# Fitting a minibinder to a lipocalin-like protein

An exposed β-strand poses a double chemical problem. Its backbone needs precisely placed hydrogen-bond partners, while the greasy and charged side chains around it need compatible neighbours. Such a site, on a lipocalin-like domain-containing protein from Capnocytophaga canimorsus, was the target for a 64-residue minibinder. All structures and binding changes here came from a computational model, not from measurement.

Target sequence: MRRTIFIFLLLIGVISCGKNDNNADTSNPLIGIWQLEEEIEQGKVVGKSQRCFYLRTLTCSENTIIRRSYSSSCELNTVVFNYKFKNNTIEVVNEKGETIKAMNFTLEGNKLTFNNTVKGEDGSDVILISVYRKVDKLPIP

Starting binder: KNYTFTLDDLIKIAEEALKLYRLGSPDAKRVGQILYFRKDGFEYTVFLDDNDKPIDVHPSALPQ

Initially, binder residues Y3, F5 and L7 made backbone hydrogen bonds along the target strand carrying L76, T78 and V80. Each candidate was built on the best design so far, called the working design, and compared with it. Swaps always refer to the binder.

## 1. I55→L

The backbone of binder I55, in the last strand, hydrogen-bonded to target K101. For this binder, I55→L was predicted to be roughly binding-neutral, and it was not kept. The leucine packed against target I12 instead, and binder L7 gained contact with target I100, perhaps offsetting the lost bond.

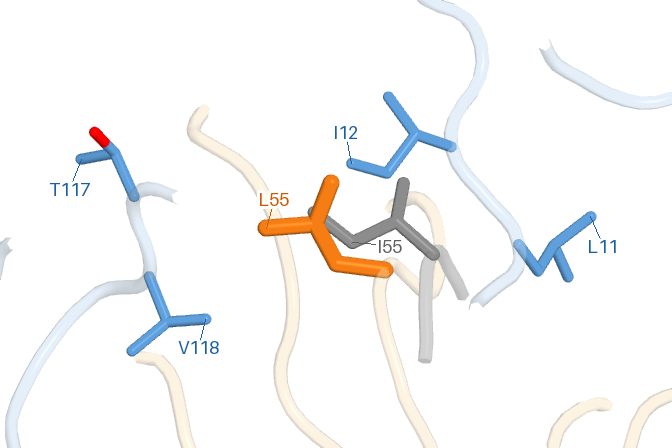
I55→L near target I12 and V118, with the old side chain gray, the new one orange and target residues blue. Dashes in these pictures mark polar contacts in a single prediction; a bond that most other predictions lack is treated as absent in the text.

## 2. D56→L

The binder was altered by D56→L, removing an aspartate that lay against target L9 and I12. Its predicted grip was thereby loosened. The model could not place this candidate reliably, so no contacts explained why a greasy side chain failed beside greasy neighbours.

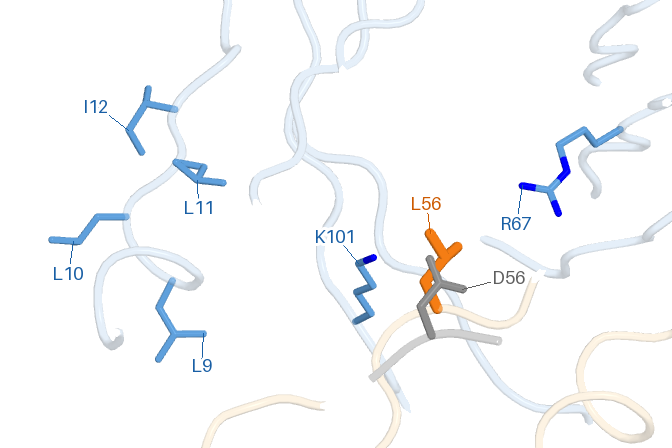
D56→L among target L9, I12, R67 and K101.

## 3. D56→N

The same aspartate, beside target L9 and I12, became asparagine. Against the working design, predicted binding was weaker, and the pose was again uncertain. Because asparagine keeps roughly the shape of aspartate without its charge, both swaps suggested that the negative charge mattered.

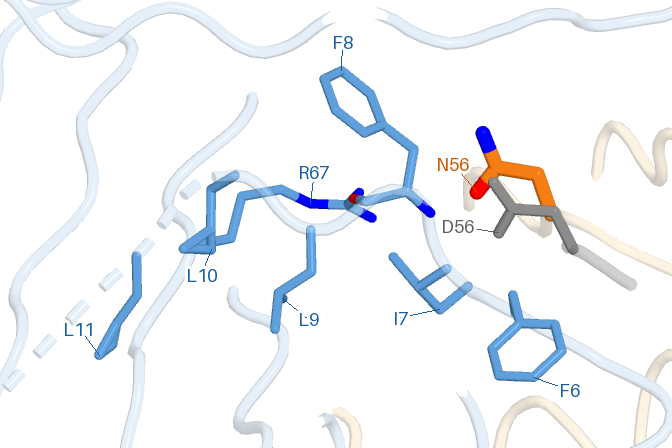
D56→N near target F8, L9 and R67.

## 4. L7→F, Q33→F and Y36→E

Binder L7, in the first helix, bonded to the backbone of target V80 and touched target F81. Binder Q33, in a loop, rested on target K119, while binder Y36, in the third strand, hydrogen-bonded to target E121. The variant was predicted to bind far more avidly, and it became the working design.

Binder F7 kept the backbone bond and packed among target V79, F81, V92 and I100, plausibly filling that hydrophobic patch better. Binder F33 touched target K119 and G123, while binder E36 had no lasting partner. Elsewhere, binder D56 gained a salt bridge to target R67. This candidate alone could not apportion the credit.

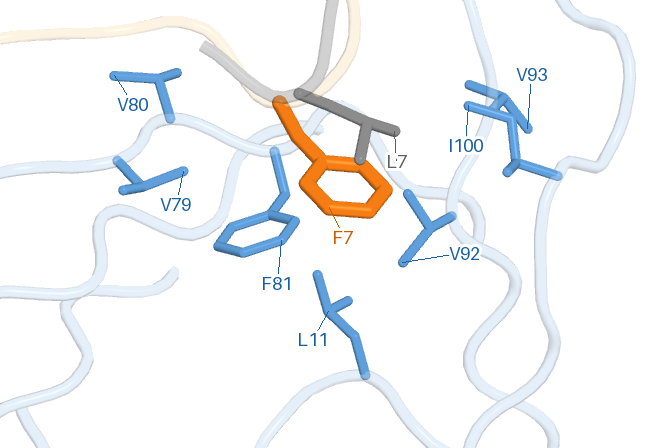
L7→F among target V79, F81, V92 and I100.

## 5. F5→Y, F7→L and H58→E

Binder F5 paired with the backbone of target T78 and V80, binder F7 occupied the hydrophobic patch, and binder H58 grazed target I7, F8 and R67. The model suggested that these swaps left affinity far lower than before.

The pose shifted. Binder Y5 kept the strand pairing, but binder L7 traded target V79 and V92 for target L10, and the glutamate only brushed target F6. Poorer filling of the patch may have contributed.

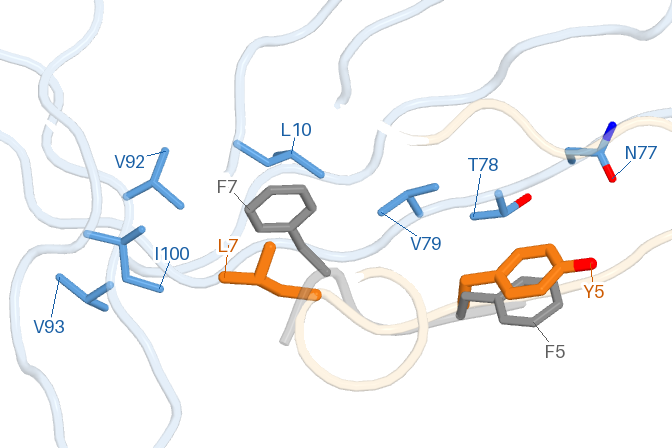
F7→L and F5→Y near target T78, V79, V92 and I100.

## 6. E36→W and P59→H

Binder E36 had no steady partner, and binder P59 lightly touched target N77 and V79. Engineered into the working design, the swaps loosened predicted binding. The tryptophan scarcely reached target E121, while the histidine packed against target N77 and made a backbone hydrogen bond to it. These added contacts did not explain the loss.

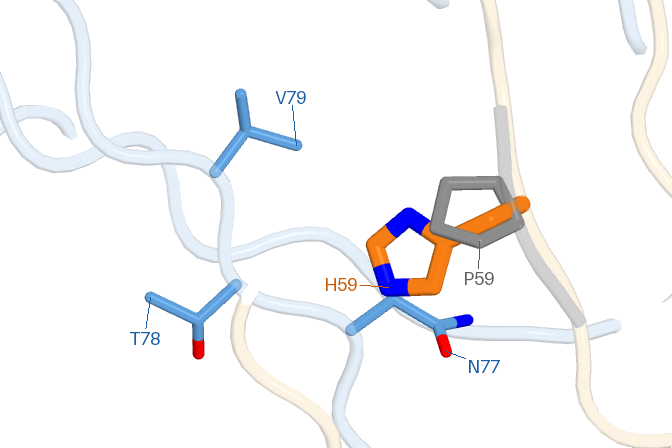
P59→H beside target N77, T78 and V79.

## 7. F33→N and H58→F

Binder F33 lay against target K119 and G123, and binder H58 skimmed target I7, F8 and R67. For this binder, the pair of swaps was predicted to hinder binding severely. No dependable pose emerged, so lost packing in the loop could not be distinguished from lost polarity in the last strand.

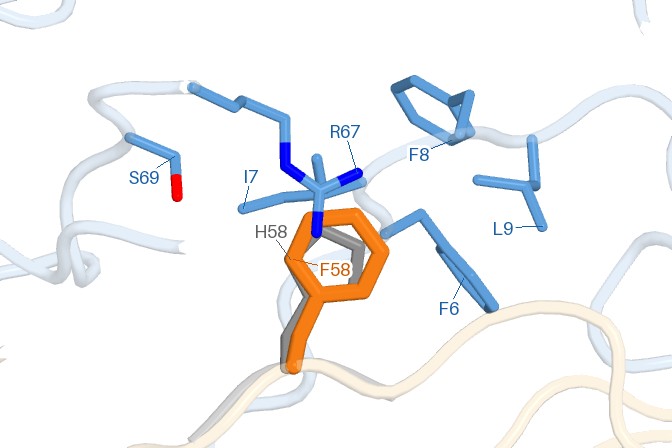
H58→F near target I7, F8 and R67.

## 8. L10→Y, F47→W and H58→V

The binder was altered at L10, which touched target V79, at F47, which touched target F8, and at the lightly engaged H58. Its modelled grip was greatly loosened, and its placement became uncertain. Tyrosine and tryptophan are bulkier than the residues they replaced, so crowding was one possible cause.

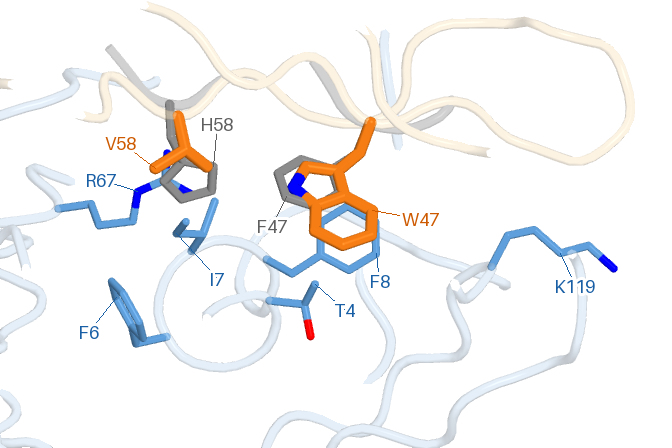
F47→W and H58→V, laid onto the earlier design's pose, near target F8, R67 and K119.

## 9. F33→Q

Binder F33, packed against target K119 and G123, reverted to glutamine. Compared with the working design, predicted binding was stronger, and the swap was carried forward.

The glutamine packed against target V118 and K119 and hydrogen-bonded to the latter's backbone through both its own backbone and its side chain. Binder V57 also gained a backbone bond to target R67, although binder D50 lost a salt bridge to target K119. An amide probably suited this exposed backbone better than a ring could. A successful group of swaps can thus hide an unhelpful member.

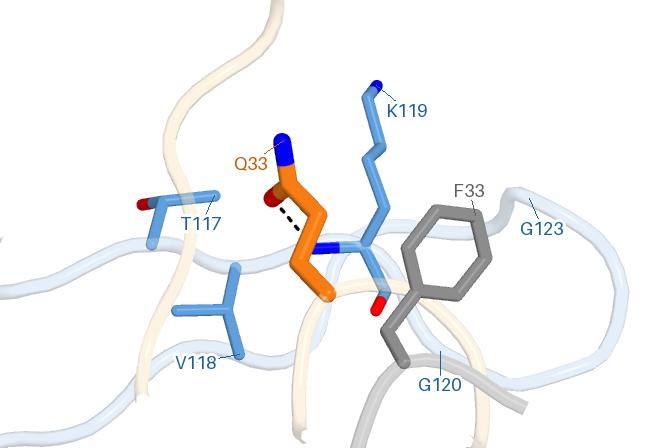
F33→Q beside target V118, K119 and G123.

## 10. F7→L

Binder F7 bonded to the backbone of target V80 and nestled against target F81, V92 and I100. The F7→L variant was expected to bind far less avidly than the working design.

The leucine retained only target F81, and binder D8 lost contacts with target N94 and E95. This lone swap suggested that the larger ring both filled the patch and held the start of the helix in place.

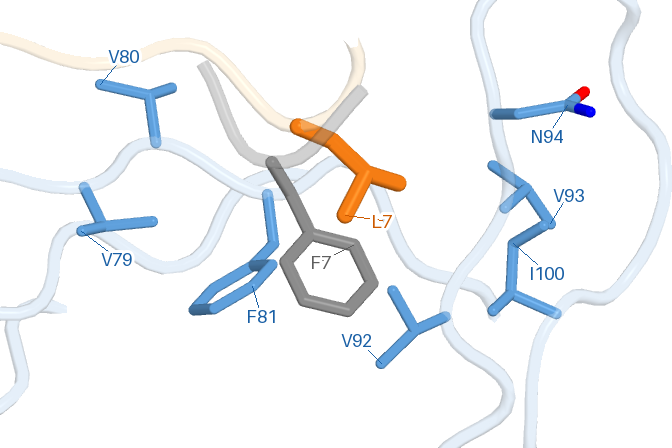
F7→L among target V80, F81, V92 and I100.

## 11. N2→L

Binder N2, early in the first strand, rested against target L76. The model suggested that N2→L left affinity lower than before. The leucine touched the same residue, so the contacts offered no explanation. Pairing two hydrophobic side chains was not enough here.

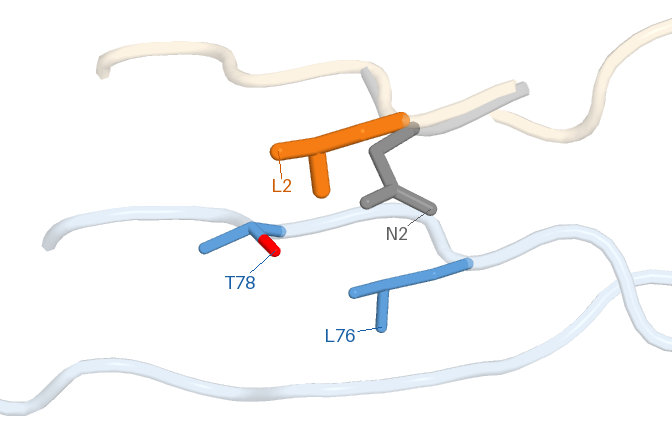
N2→L beside target L76 and T78.

## 12. Y3→T, Q33→I and F47→M

Binder Y3 paired with the backbone of target L76 and T78, binder Q33 bonded to target K119, and binder F47 touched target F8. Built into the working design, these swaps sharply loosened computed binding.

The threonine merely grazed target N77 and T78, the isoleucine touched target K119 without hydrogen bonds, and the methionine met target V118. Losing bonds to two separate stretches of target backbone was a likely cause.

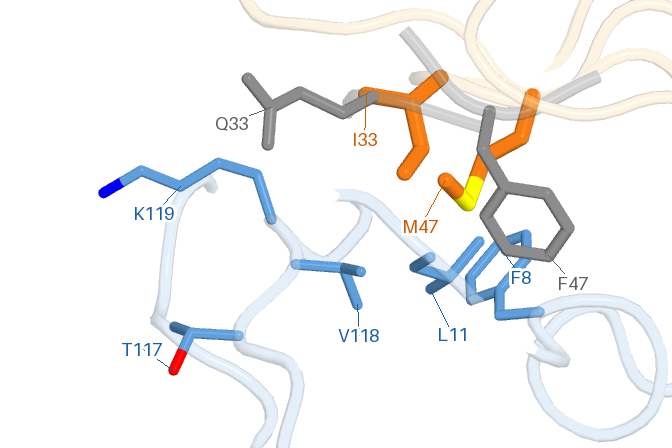
F47→M and Q33→I near target F8, V118 and K119.

## 13. F5→E

Binder F5 sat in the paired strand, bonded to the backbone of target T78 and V80. For this binder, F5→E was predicted to hinder binding greatly, and no reliable pose remained. Glutamate has the same backbone groups, but it is charged and less inclined to form strands, so it may have undermined the structure presenting them.

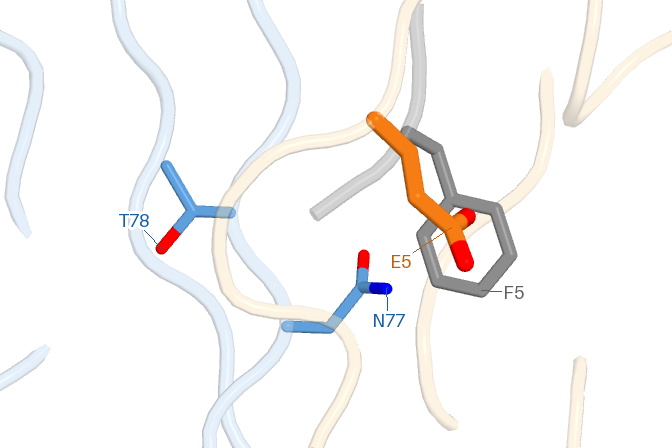
F5→E beside target N77 and T78.

## 14. K1→Y, T4→Y and F47→N

The binder was altered at K1, which brushed target E75 and L76, at T4, which touched target T78, and at F47, which touched target F8. Its predicted grip became much looser.

Binder Y1 stayed peripheral and Y4 added contact with target V80, while the asparagine hardly reached target V118 and K119. Binder Q33, though unchanged, lost its hydrogen bonds to target K119. Removing the ring from the fourth strand may have unsettled that loop, but the swap was not tested alone.

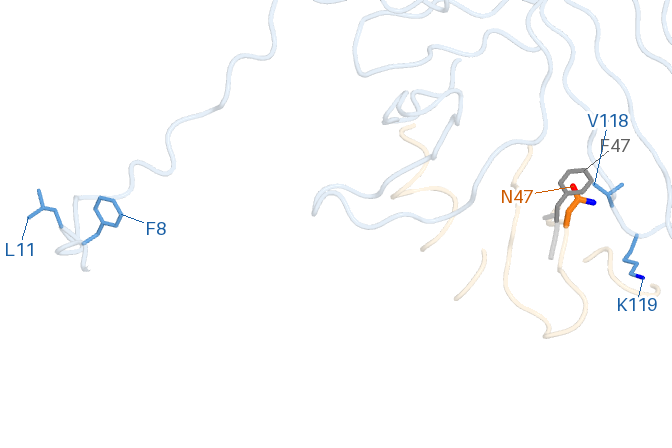
F47→N near target F8, V118 and K119.

## 15. T6→R and F7→L

Binder T6, at the end of the first strand, only skimmed target V80, while binder F7 packed against target F81, V92 and I100. Against the working design, predicted binding was stronger, and both swaps were kept.

The arginine formed a salt bridge with target E95. The leucine touched target F81 and retained the backbone bond to target V80. Since this candidate differed from candidate 10 only by T6→R, the arginine accounted for the rescue. Its salt bridge probably supplied an alternative anchor for the start of the helix.

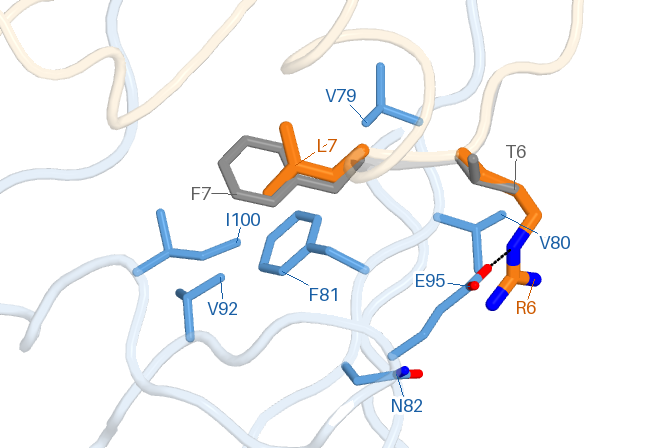
F7→L and T6→R near target V80, F81 and E95.

## 16. F5→H, R6→T and Q33→N

Binder F5 paired with target T78 and V80, binder R6 bridged to target E95, and binder Q33 bonded to target K119. The model suggested that the swaps left affinity far lower, with no trustworthy pose. They recreated the binder's T6 and L7 combination from candidate 10, which may have sufficed, although the more polar histidine and shorter asparagine could also have contributed.

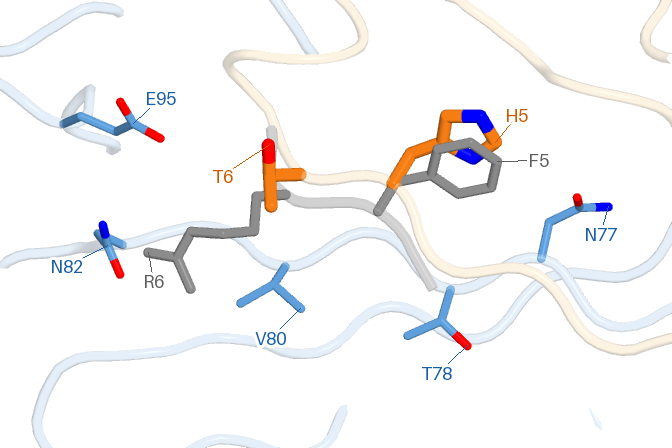
F5→H and R6→T near target T78, V80 and E95.

## 17. G32→D, F47→W and D56→L

Binder G32 lay just within reach of target K119 and G120, and binder F47 grazed target L9 and V118. Binder D56 formed salt bridges with target R67 and K101. Introduced into the working design, the swaps greatly loosened predicted binding.

The model settled on no clear pose. Removing an acid from between basic residues was a plausible cause, consistent with candidates 2 and 3, though lost glycine flexibility or added bulk might have mattered too.

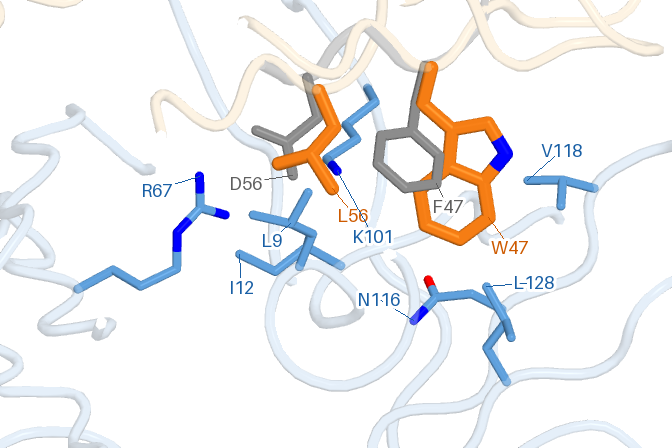
D56→L and F47→W, laid onto the earlier design's pose, near target R67, K101 and V118.

## 18. Y3→I and H58→V

Binder Y3 paired with target L76 and T78, and binder H58 leaned on target R67. This variant was expected to bind less avidly than the working design.

The isoleucine lost the backbone pairing, as threonine had, and the valine only brushed target F8 and R67. Both isoleucine and threonine branch close to the backbone, which may have suited this position poorly, but neither was tried alone.

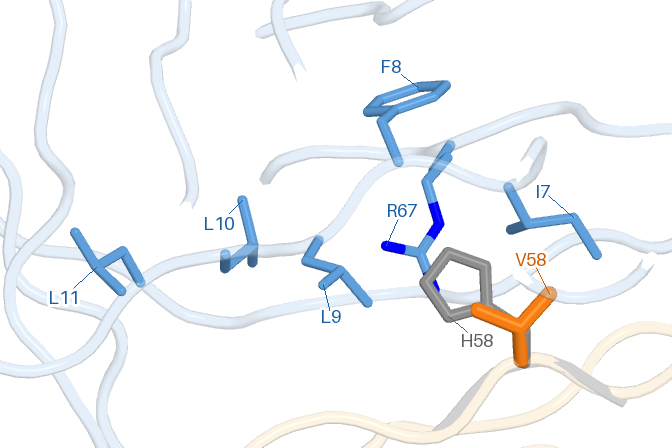
H58→V near target F8, L9 and R67.

## 19. Y3→F

Binder Y3, paired with target L76 and T78, had its hydroxyl removed. For this binder, Y3→F was predicted to be about binding-neutral, and the working design stayed unchanged. Phenylalanine preserved the backbone bonds, suggesting that the ring mattered more than the hydroxyl.

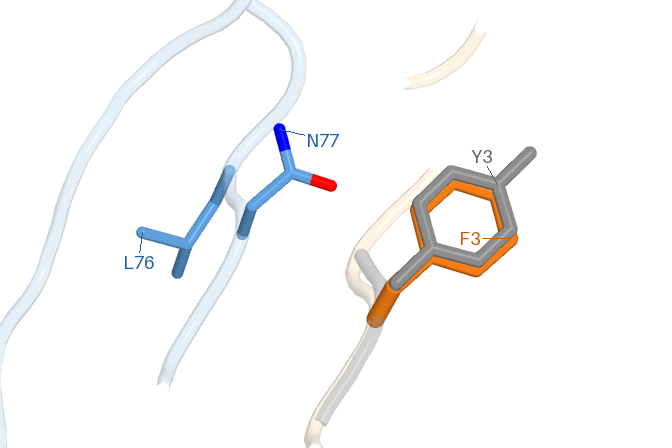
Y3→F beside target L76 and N77.

## What this target wants from a binder

Candidate 15 was the overall best, with a confidently modelled interface and far better predicted binding than the start. Its net changes were just T6→R and Y36→E, and the contacts left the role of the latter unexplained.

Final binder: KNYTFRLDDLIKIAEEALKLYRLGSPDAKRVGQILEFRKDGFEYTVFLDDNDKPIDVHPSALPQ

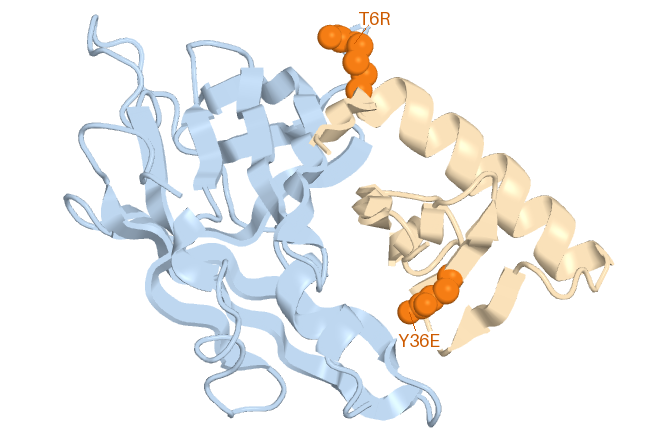
The final complex, with the target pale blue, the binder pale orange and side chains that differ from the start as orange spheres.

The predictions favored backbone pairing of binder positions 3, 5 and 7 with target L76, T78 and V80, supported by aromatic side chains at 3 and 5. They also favored an anchor nearby: either phenylalanine at binder position 7, against target F81, V92 and I100, or leucine there with arginine at 6 reaching target E95. Elsewhere, they favored glutamine at binder position 33 for the backbone of target K119, and aspartate at 56 for target R67 and K101.

In the binder, the predictions argued against neutralizing D56, placing glutamate at 5 or leucine at 2, and shrinking F7 without adding the arginine. Every candidate that replaced binder F47 or H58 also fared worse, but always alongside other swaps, so the case for keeping those two was less certain.